Side-chain edits in a minibinder against translation initiation factor IF-3

Target, bacterial translation initiation factor IF-3: MRIAVPTRSFILRGCFTIAKKILINEEIRASEVRLVGPEGNQLGIMKTSAALRMANEQGYDLVEIAAEAAPPVCRIMDYGKFRFEKEKKEKENRKKQQIAELKELQLTCSIGDHDFETKVNHANRFLGDGNRVKIVVKFKGREMAHTERGVALMERFADSVSELGVIEKPAKLDGRNMIMILTPKKAAPKKEKQEKNDNSNTKG

Starting binder, 70 residues: SKSPKEIFENLKKFRKFMNPKEFLEIMLIVYIDLLKRYLKKGDFSRAKELYKEFYEMYDEYKDEFLKYLQ

Predicted starting complex, target first:
Amino acid sequence: MRIAVPTRSFILRGCFTIAKKILINEEIRASEVRLVGPEGNQLGIMKTSAALRMANEQGYDLVEIAAEAAPPVCRIMDYGKFRFEKEKKEKENRKKQQIAELKELQLTCSIGDHDFETKVNHANRFLGDGNRVKIVVKFKGREMAHTERGVALMERFADSVSELGVIEKPAKLDGRNMIMILTPKKAAPKKEKQEKNDNSNTKG
Amino acid sequence: SKSPKEIFENLKKFRKFMNPKEFLEIMLIVYIDLLKRYLKKGDFSRAKELYKEFYEMYDEYKDEFLKYLQ
Repeated sequence: MRIAVPTRSFILRGCFTIAKKILINEEIRASEVRLVGPEGNQLGIMKTSAALRMANEQGYDLVEIAAEAAPPVCRIMDYGKFRFEKEKKEKENRKKQQIAELKELQLTCSIGDHDFETKVNHANRFLGDGNRVKIVVKFKGREMAHTERGVALMERFADSVSELGVIEKPAKLDGRNMIMILTPKKAAPKKEKQEKNDNSNTKG
Repeated sequence: SKSPKEIFENLKKFRKFMNPKEFLEIMLIVYIDLLKRYLKKGDFSRAKELYKEFYEMYDEYKDEFLKYLQ
């Protein structure tokens, strides 16, 4: 029976009888199932009770993986391990979307090679940490006559970080500033220093 | 009541616990069973959605599947 729960979204998330739920073991309602073994081999169609015995005798769970098939498809597997890995992956995805920041680096058109390399090193660190990077080239008055030098500098910068980042927004002049935005190629490393503090409860 | 998209998204949750051959076989079982059901009911909109979702998921893992066809 589906429960007609109030429209509050947090109640929907907290009530496991309403959320999409993977049925396991005795929760499985079908009388027959198509059984897949722990090695991925198909074992055929059988009574649910027989499939459950086979799973439990091996120290595993019977997990309904495709309820919409006729009969439903169930697999012998360690559900605890599955749930742990699923929960871990969802936490990582949520954290990447919530924590990614836009770091800013400023350059001048006359930047020397050493200072340029220092800025590239900073950008690679930020990109490696999963952050977006805003590159700003500032022009002095007479430098505005040669904005093509800023484009060249931006192209050189983008090439220098190409292993870790890609251009999200290409270089565009905005007043006396040329702005480019870089985004990381990879998700943030899963092991970050903040995670030692149990979520850290950052503001959003 | 579940849409084809929701059904295949749920199946994808198990992908890493399956080798590519197993995953493809289960995808095909689900696809064929649902297609028969939708066509019997005359629910051609759902049948089209089912085809789209199956093809998109097949394409996502195509390289892995093709290794098993060789």

All structures and binding effects described here were inferred by computation, and none was observed in an experiment.

Round 1. Phe17 to Leu, in the loop between the binder's first two helices, ranked far worse than the starting design, which remained the baseline. Phe17 had rested against the target's Met77, Lys81, Phe82 and Glu85 and made a backbone hydrogen bond to Arg75. The leucine variant could not be placed reliably on the target, suggesting that this patch needed the broad, flat ring.

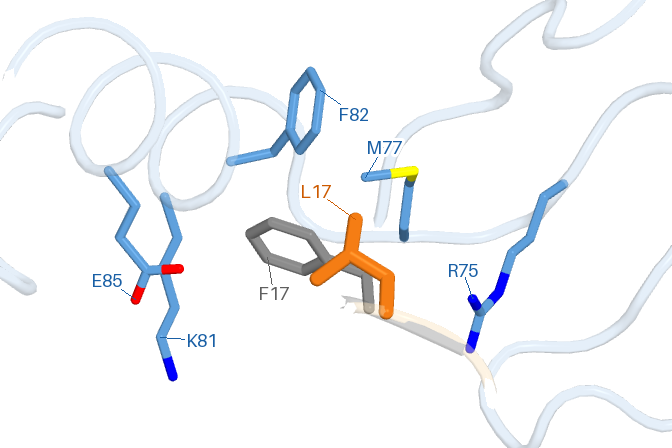
Binder Phe17 to Leu beside target Arg75, Met77, Lys81, Phe82 and Glu85, with the old side chain gray, the new one orange and target residues blue. In every panel, a dashed line is a polar contact in that particular model; the discussion ignores those that don't recur across predictions.

Round 2. Phe17 to Tyr ranked worse than the baseline and was dropped. Of the phenylalanine's target partners, tyrosine kept only Phe82, and even the backbone bond to Arg75 disappeared. A new contact between binder Leu34 and target Glu68 did not compensate. Being aromatic was apparently not sufficient: the added hydroxyl may have kept the ring from settling as before.

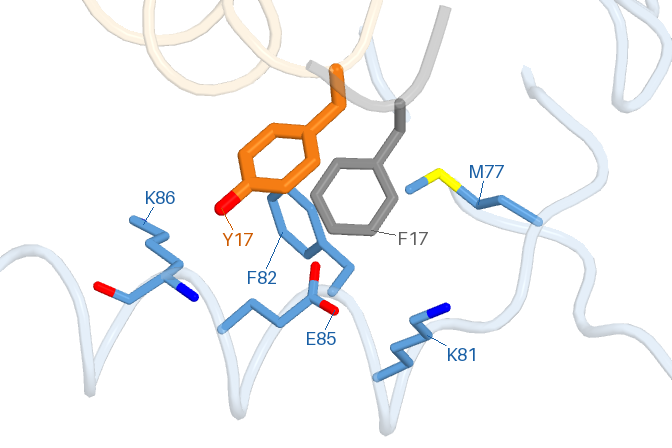
Binder Phe17 to Tyr, shown with target Met77, Lys81, Phe82, Glu85 and Lys86.

Round 3. With Glu22 to Arg, in the second helix, the design was expected to be a far weaker binder, and the edit was discarded. Glu22 had formed a salt bridge with target Arg75 while lying against Val36 and Gly40. No dependable arrangement of the complex emerged with arginine, probably because the edit replaced an attraction to Arg75 with a repulsion.

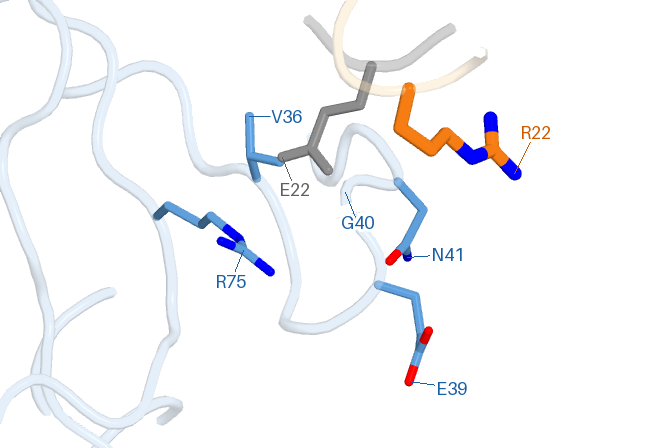
Binder Glu22 to Arg near target Val36, Glu39, Gly40 and Arg75.

Round 4. Asp33 to Arg, further along that helix, also ranked far worse and was not kept. The short aspartate had sat against target Ala69 and hydrogen-bonded to the backbone of Ala70. The variant's binding position was uncertain, so the cause can only be inferred. Arginine is much longer and cannot accept a hydrogen bond as a carboxylate does, and nearby target Arg34 may have repelled it.

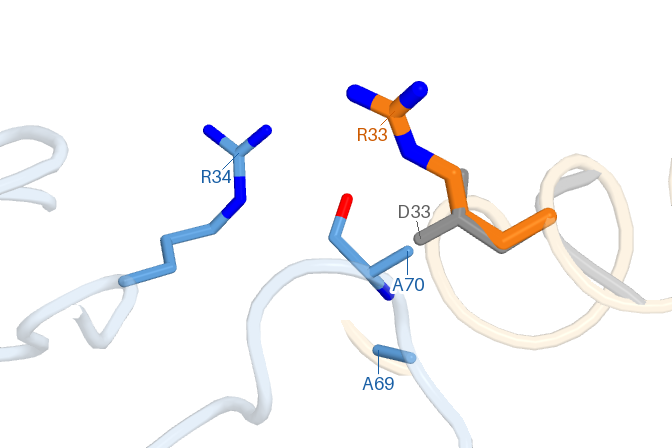
Binder Asp33 to Arg, overlaid on the earlier complex, with target Arg34, Ala69 and Ala70.

Round 5. Phe14 to Val, in the first helix, ranked far below the baseline, so phenylalanine stayed. Its ring had been nestled among target Ile22, Val63, Ile65, Met77 and Phe82, a hydrophobic patch assembled from loop, strand and helix. With valine, the prediction found no convincing binding position. Such a short side chain likely left much of the patch unfilled.

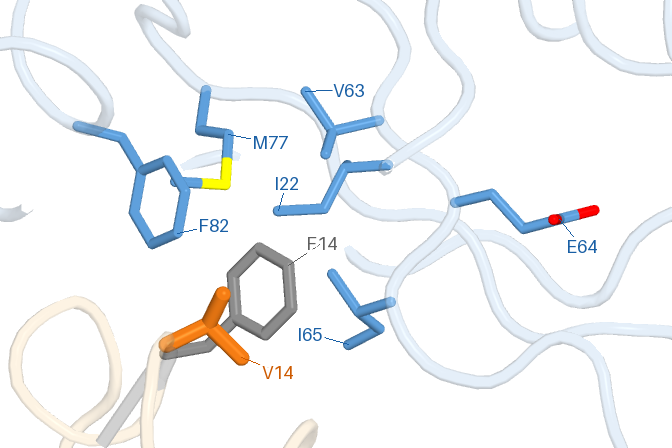
Binder Phe14 to Val, overlaid on the earlier complex, among target Ile22, Val63, Ile65, Met77 and Phe82.

Round 6. Lys2 to Arg, in the binder's N-terminal loop, ranked better and became the baseline. Lysine had made a salt bridge with target Glu68. Arginine preserved that bridge and also leaned against target Lys20. Its longer reach and flat guanidinium group plausibly let it engage both loop residues at once, outweighing the cost of approaching another positive charge.

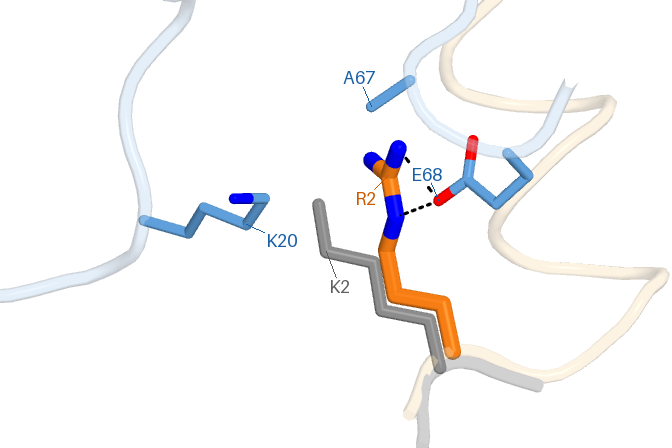
Binder Lys2 to Arg alongside target Lys20, Ala67 and Glu68.

Round 7. Phe17 to Leu, now on the baseline carrying Arg2, ranked far worse and was set aside. This time the complex could be modelled, with the binder displaced. Leucine held the backbone bond to target Arg75 and contact with Met77 and Phe82, but lost Lys81 and Glu85. Binder Glu22 no longer nestled against target Val36 and Arg75, and binder Ile26 moved from target Ile65 to Val73. The phenylalanine ring therefore seemed to help position the second helix too.

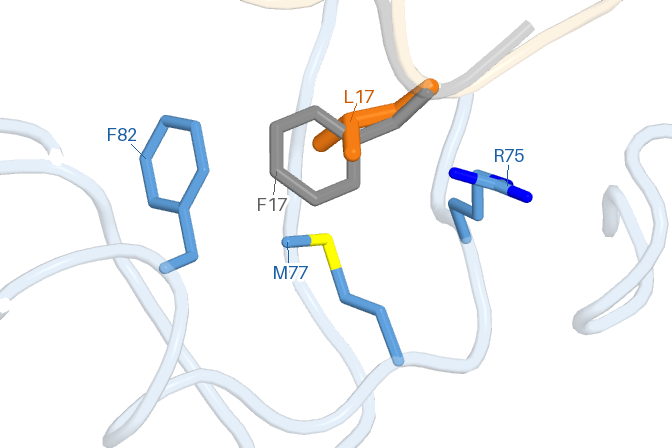
Binder Phe17 to Leu, with the old binder overlaid on the new complex, beside target Arg75, Met77 and Phe82.

Round 8. Phe14 to Ile gave what was expected to be a far weaker binder, and the baseline stood. As with valine, no trustworthy complex was obtained. Isoleucine is larger and strongly hydrophobic, yet it presumably could not span the patch from target Ile22 to Phe82 as the ring had. Both replacements also branch next to the backbone, which can be awkward in a helix, so shape and helix stability may each have contributed.

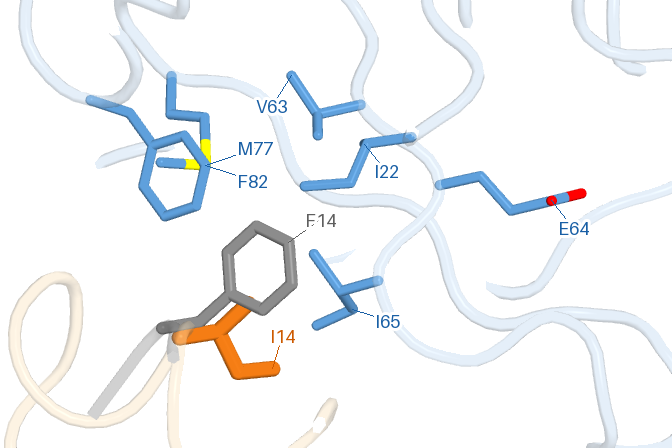
Binder Phe14 to Ile, overlaid on the earlier complex, among target Ile22, Val63, Ile65, Met77 and Phe82.

Round 9. Asn10 to Phe, one helical turn before Phe14, was expected to make a stronger binder and was carried forward. Asparagine had only grazed target Ile65. The new ring lay against Lys20, Ile22 and Ile65, and neighboring binder Leu11 came into contact with Ile65 as well. The likely benefit was fuller burial of the hydrophobic surface that Phe14 already used, with the hydrocarbon stretch of Lys20 offering further support.

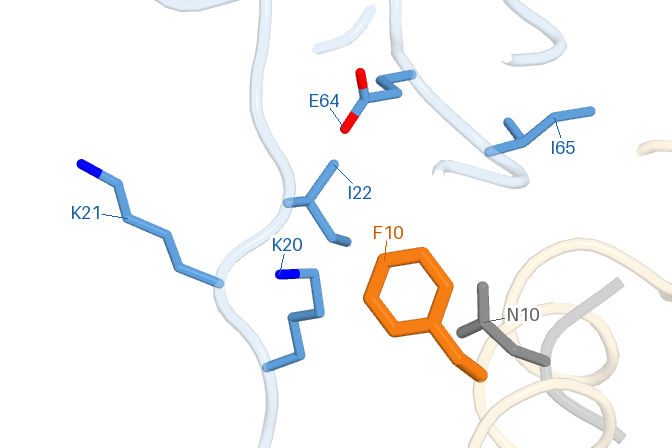
Binder Asn10 to Phe with target Lys20, Lys21, Ile22, Glu64 and Ile65.

Round 10. Pro20 to Glu, at the beginning of the second helix, ranked far worse, and proline was retained. Neither residue touched the target consistently, so direct contacts did not explain the result. The binder shifted, gaining a salt bridge from its Lys16 to target Glu85 and a contact from its Leu34 to target Glu68. Proline's rigidity may have helped fix the geometry between the loop and the helix.

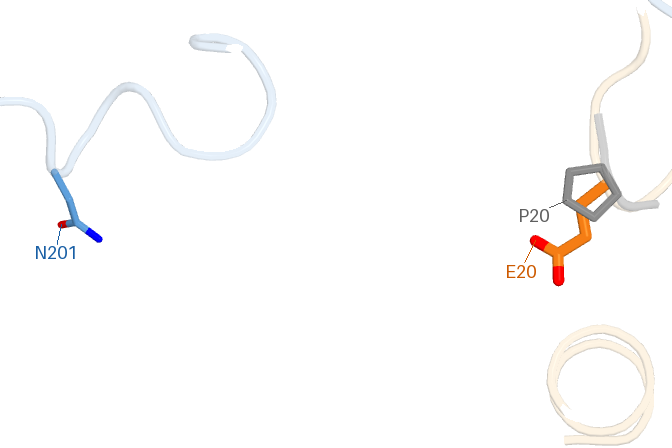
Binder Pro20 to Glu, drawn with target Asn201.

Round 11. Leu34 to Tyr, in the second helix, ranked far worse and went no further. Leucine had just brushed target Glu68, and the tyrosine variant had no well-defined position on the target. Losing so faint a contact hardly accounted for that. The larger ring may have crowded the target's Ala67 to Ala69 loop or disturbed the binder's own packing.

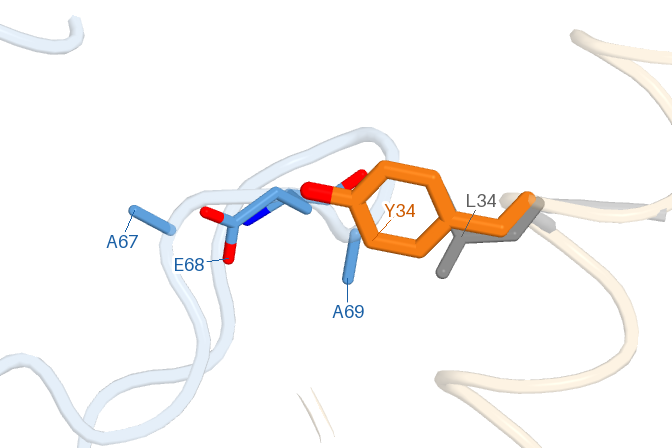
Binder Leu34 to Tyr, overlaid on the earlier complex, next to target Ala67, Glu68 and Ala69.

Round 12. Val30 to Leu, one turn earlier in the same helix, ranked better and joined Arg2 and Phe10 in the baseline. Valine had scarcely reached target Ala66, whereas leucine fitted against Ala66, Glu68 and Ala69. Binder Ile26 meanwhile traded target Ile65 for Val73. The extra carbon probably closed a gap over the small alanines, and leucine also tends to suit a helix better than valine does.

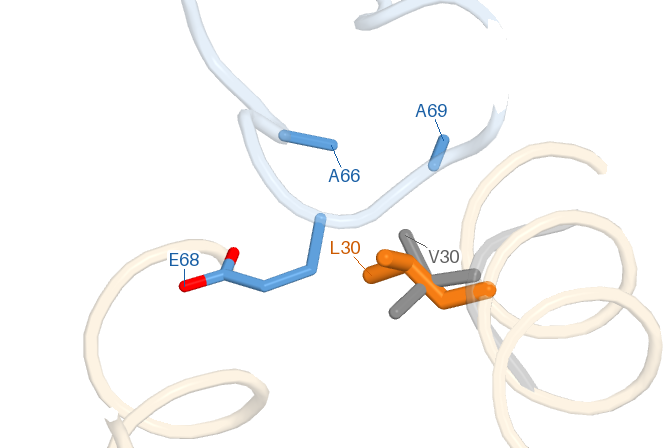
Binder Val30 to Leu facing target Ala66, Glu68 and Ala69.

Round 13. For Ile29 to Glu, also in the second helix, the expectation was a far weaker binder, so the edit was rejected. Isoleucine had rested on target Arg34. Glutamate kept that contact and added a salt bridge, but the hydrogen bond from binder Glu25 to target Gln42 was lost. The new charge pair apparently could not replace a hydrophobic side chain here, perhaps because shielding a carboxylate from water is costly.

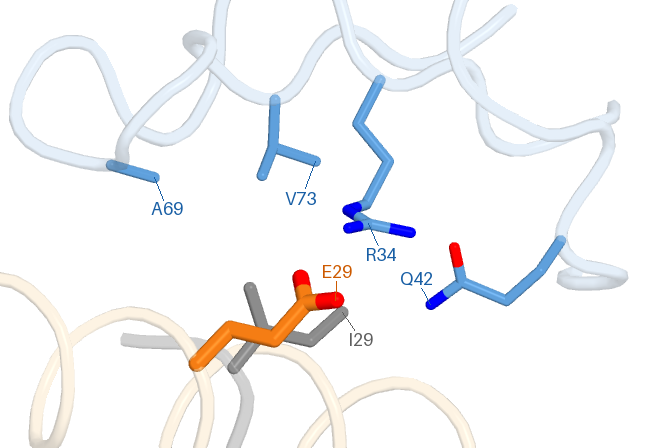
Binder Ile29 to Glu near target Arg34, Gln42, Ala69 and Val73.

Round 14. Lys13 to Gln, in the first helix, ranked about level with the baseline and was not adopted. Lysine had sat close to the similarly charged Lys86 of the target, and glutamine hydrogen-bonded to that residue instead. The exchange looked favorable chemically, but water may have screened the original repulsion and competed with the new bond, leaving little net effect.

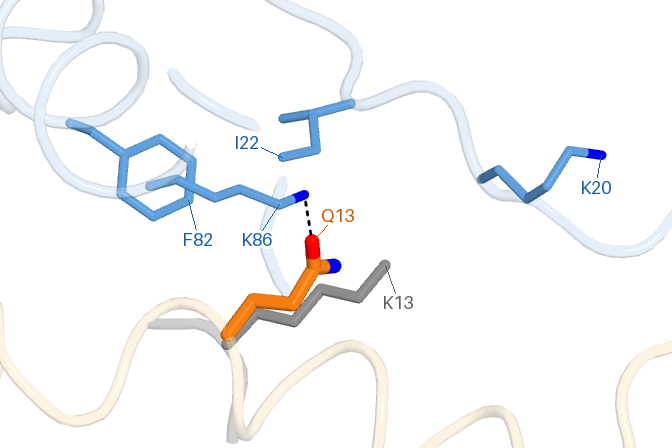
Binder Lys13 to Gln with target Lys20, Ile22, Phe82 and Lys86.

Round 15. Ile29 to Arg ranked far worse, leaving the baseline unchanged. The binder moved, and the arginine paired with target Glu155 in place of the old contact with Arg34. The bond from binder Glu25 to target Gln42 vanished again. Repulsion from Arg34 may have driven the move, but since either charge had done badly here, the loss of isoleucine's nonpolar packing was the likelier common cause.

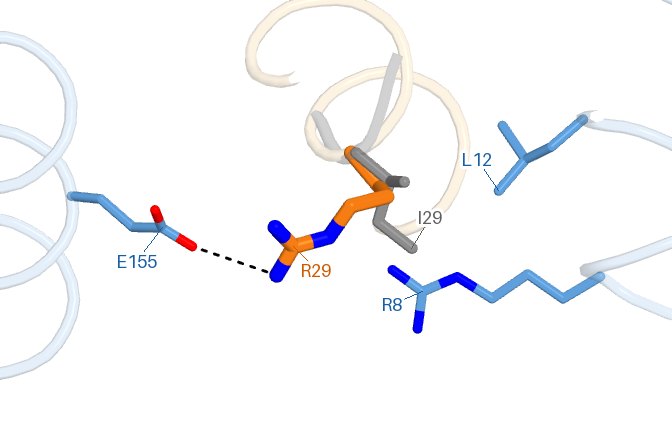
Binder Ile29 to Arg, with the old binder overlaid on the new complex, near target Arg8, Leu12 and Glu155.

Round 16. Arg37 to Glu, later in the second helix, left the ranking essentially unchanged, and arginine stayed. It had donated a hydrogen bond to the backbone of target Glu68, while glutamate made no lasting contact with the target. That even a charge reversal was tolerated suggested the bond was peripheral and contributed little.

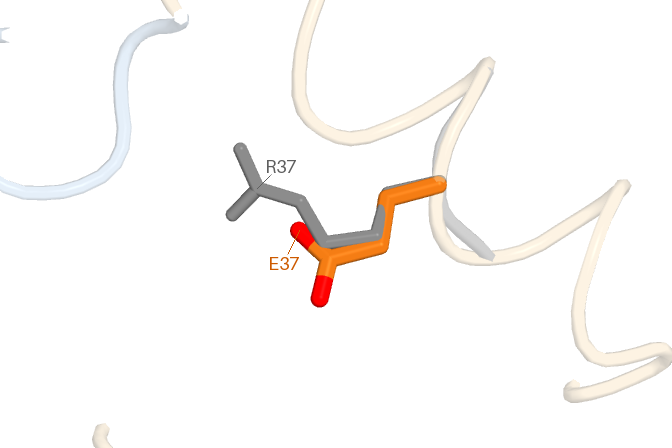
Binder Arg37 to Glu, with the old binder overlaid on the new complex and no target residue near enough to draw.

The best design overall came from round 12 and combined Lys2 to Arg, Asn10 to Phe and Val30 to Leu. It ranked far better than the starting design, and its interface was predicted with confidence.

Final binder: SRSPKEIFEFLKKFRKFMNPKEFLEIMLILYIDLLKRYLKKGDFSRAKELYKEFYEMYDEYKDEFLKYLQ

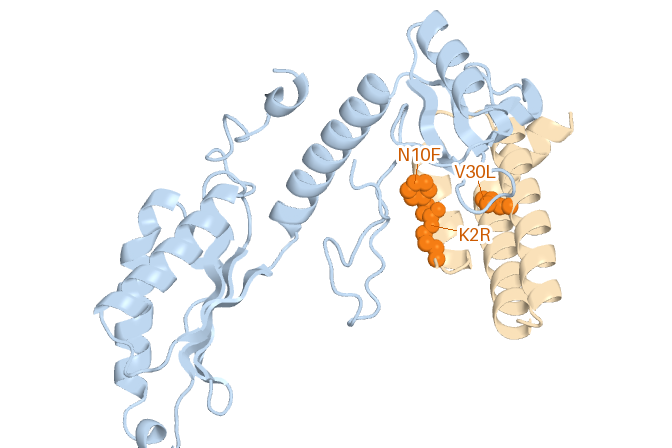
The whole final complex, with the target pale blue, the binder pale orange and the side chains that differ from the start as orange spheres.

For this target, the predictions favor phenylalanines at binder positions 10, 14 and 17, covering the largely hydrophobic surface from target Ile22, Val63 and Ile65 across to Met77 and Phe82. Along the second helix, they favor nonpolar side chains of moderate size, with Ile29 against target Arg34 and Leu30 against Ala66, Glu68 and Ala69.

The favored polar residues are binder Glu22 opposite target Arg75, the short Asp33 at the backbone of target Ala70, and Arg2 paired with target Glu68. Binder Glu25 also bonded to target Gln42 in the final model, though it was never edited. Positions 13 and 37 each tolerated the replacement tried.

The predictions argue against smaller aliphatic residues at binder positions 14 and 17, tyrosine at 17 or 34, arginine at 22 or 33, either charge at 29, and glutamate in place of Pro20. A new salt bridge or hydrogen bond did not by itself improve the ranking. What the models favored was a side chain that reached more of the nearby target surface while leaving the anchoring residues in place.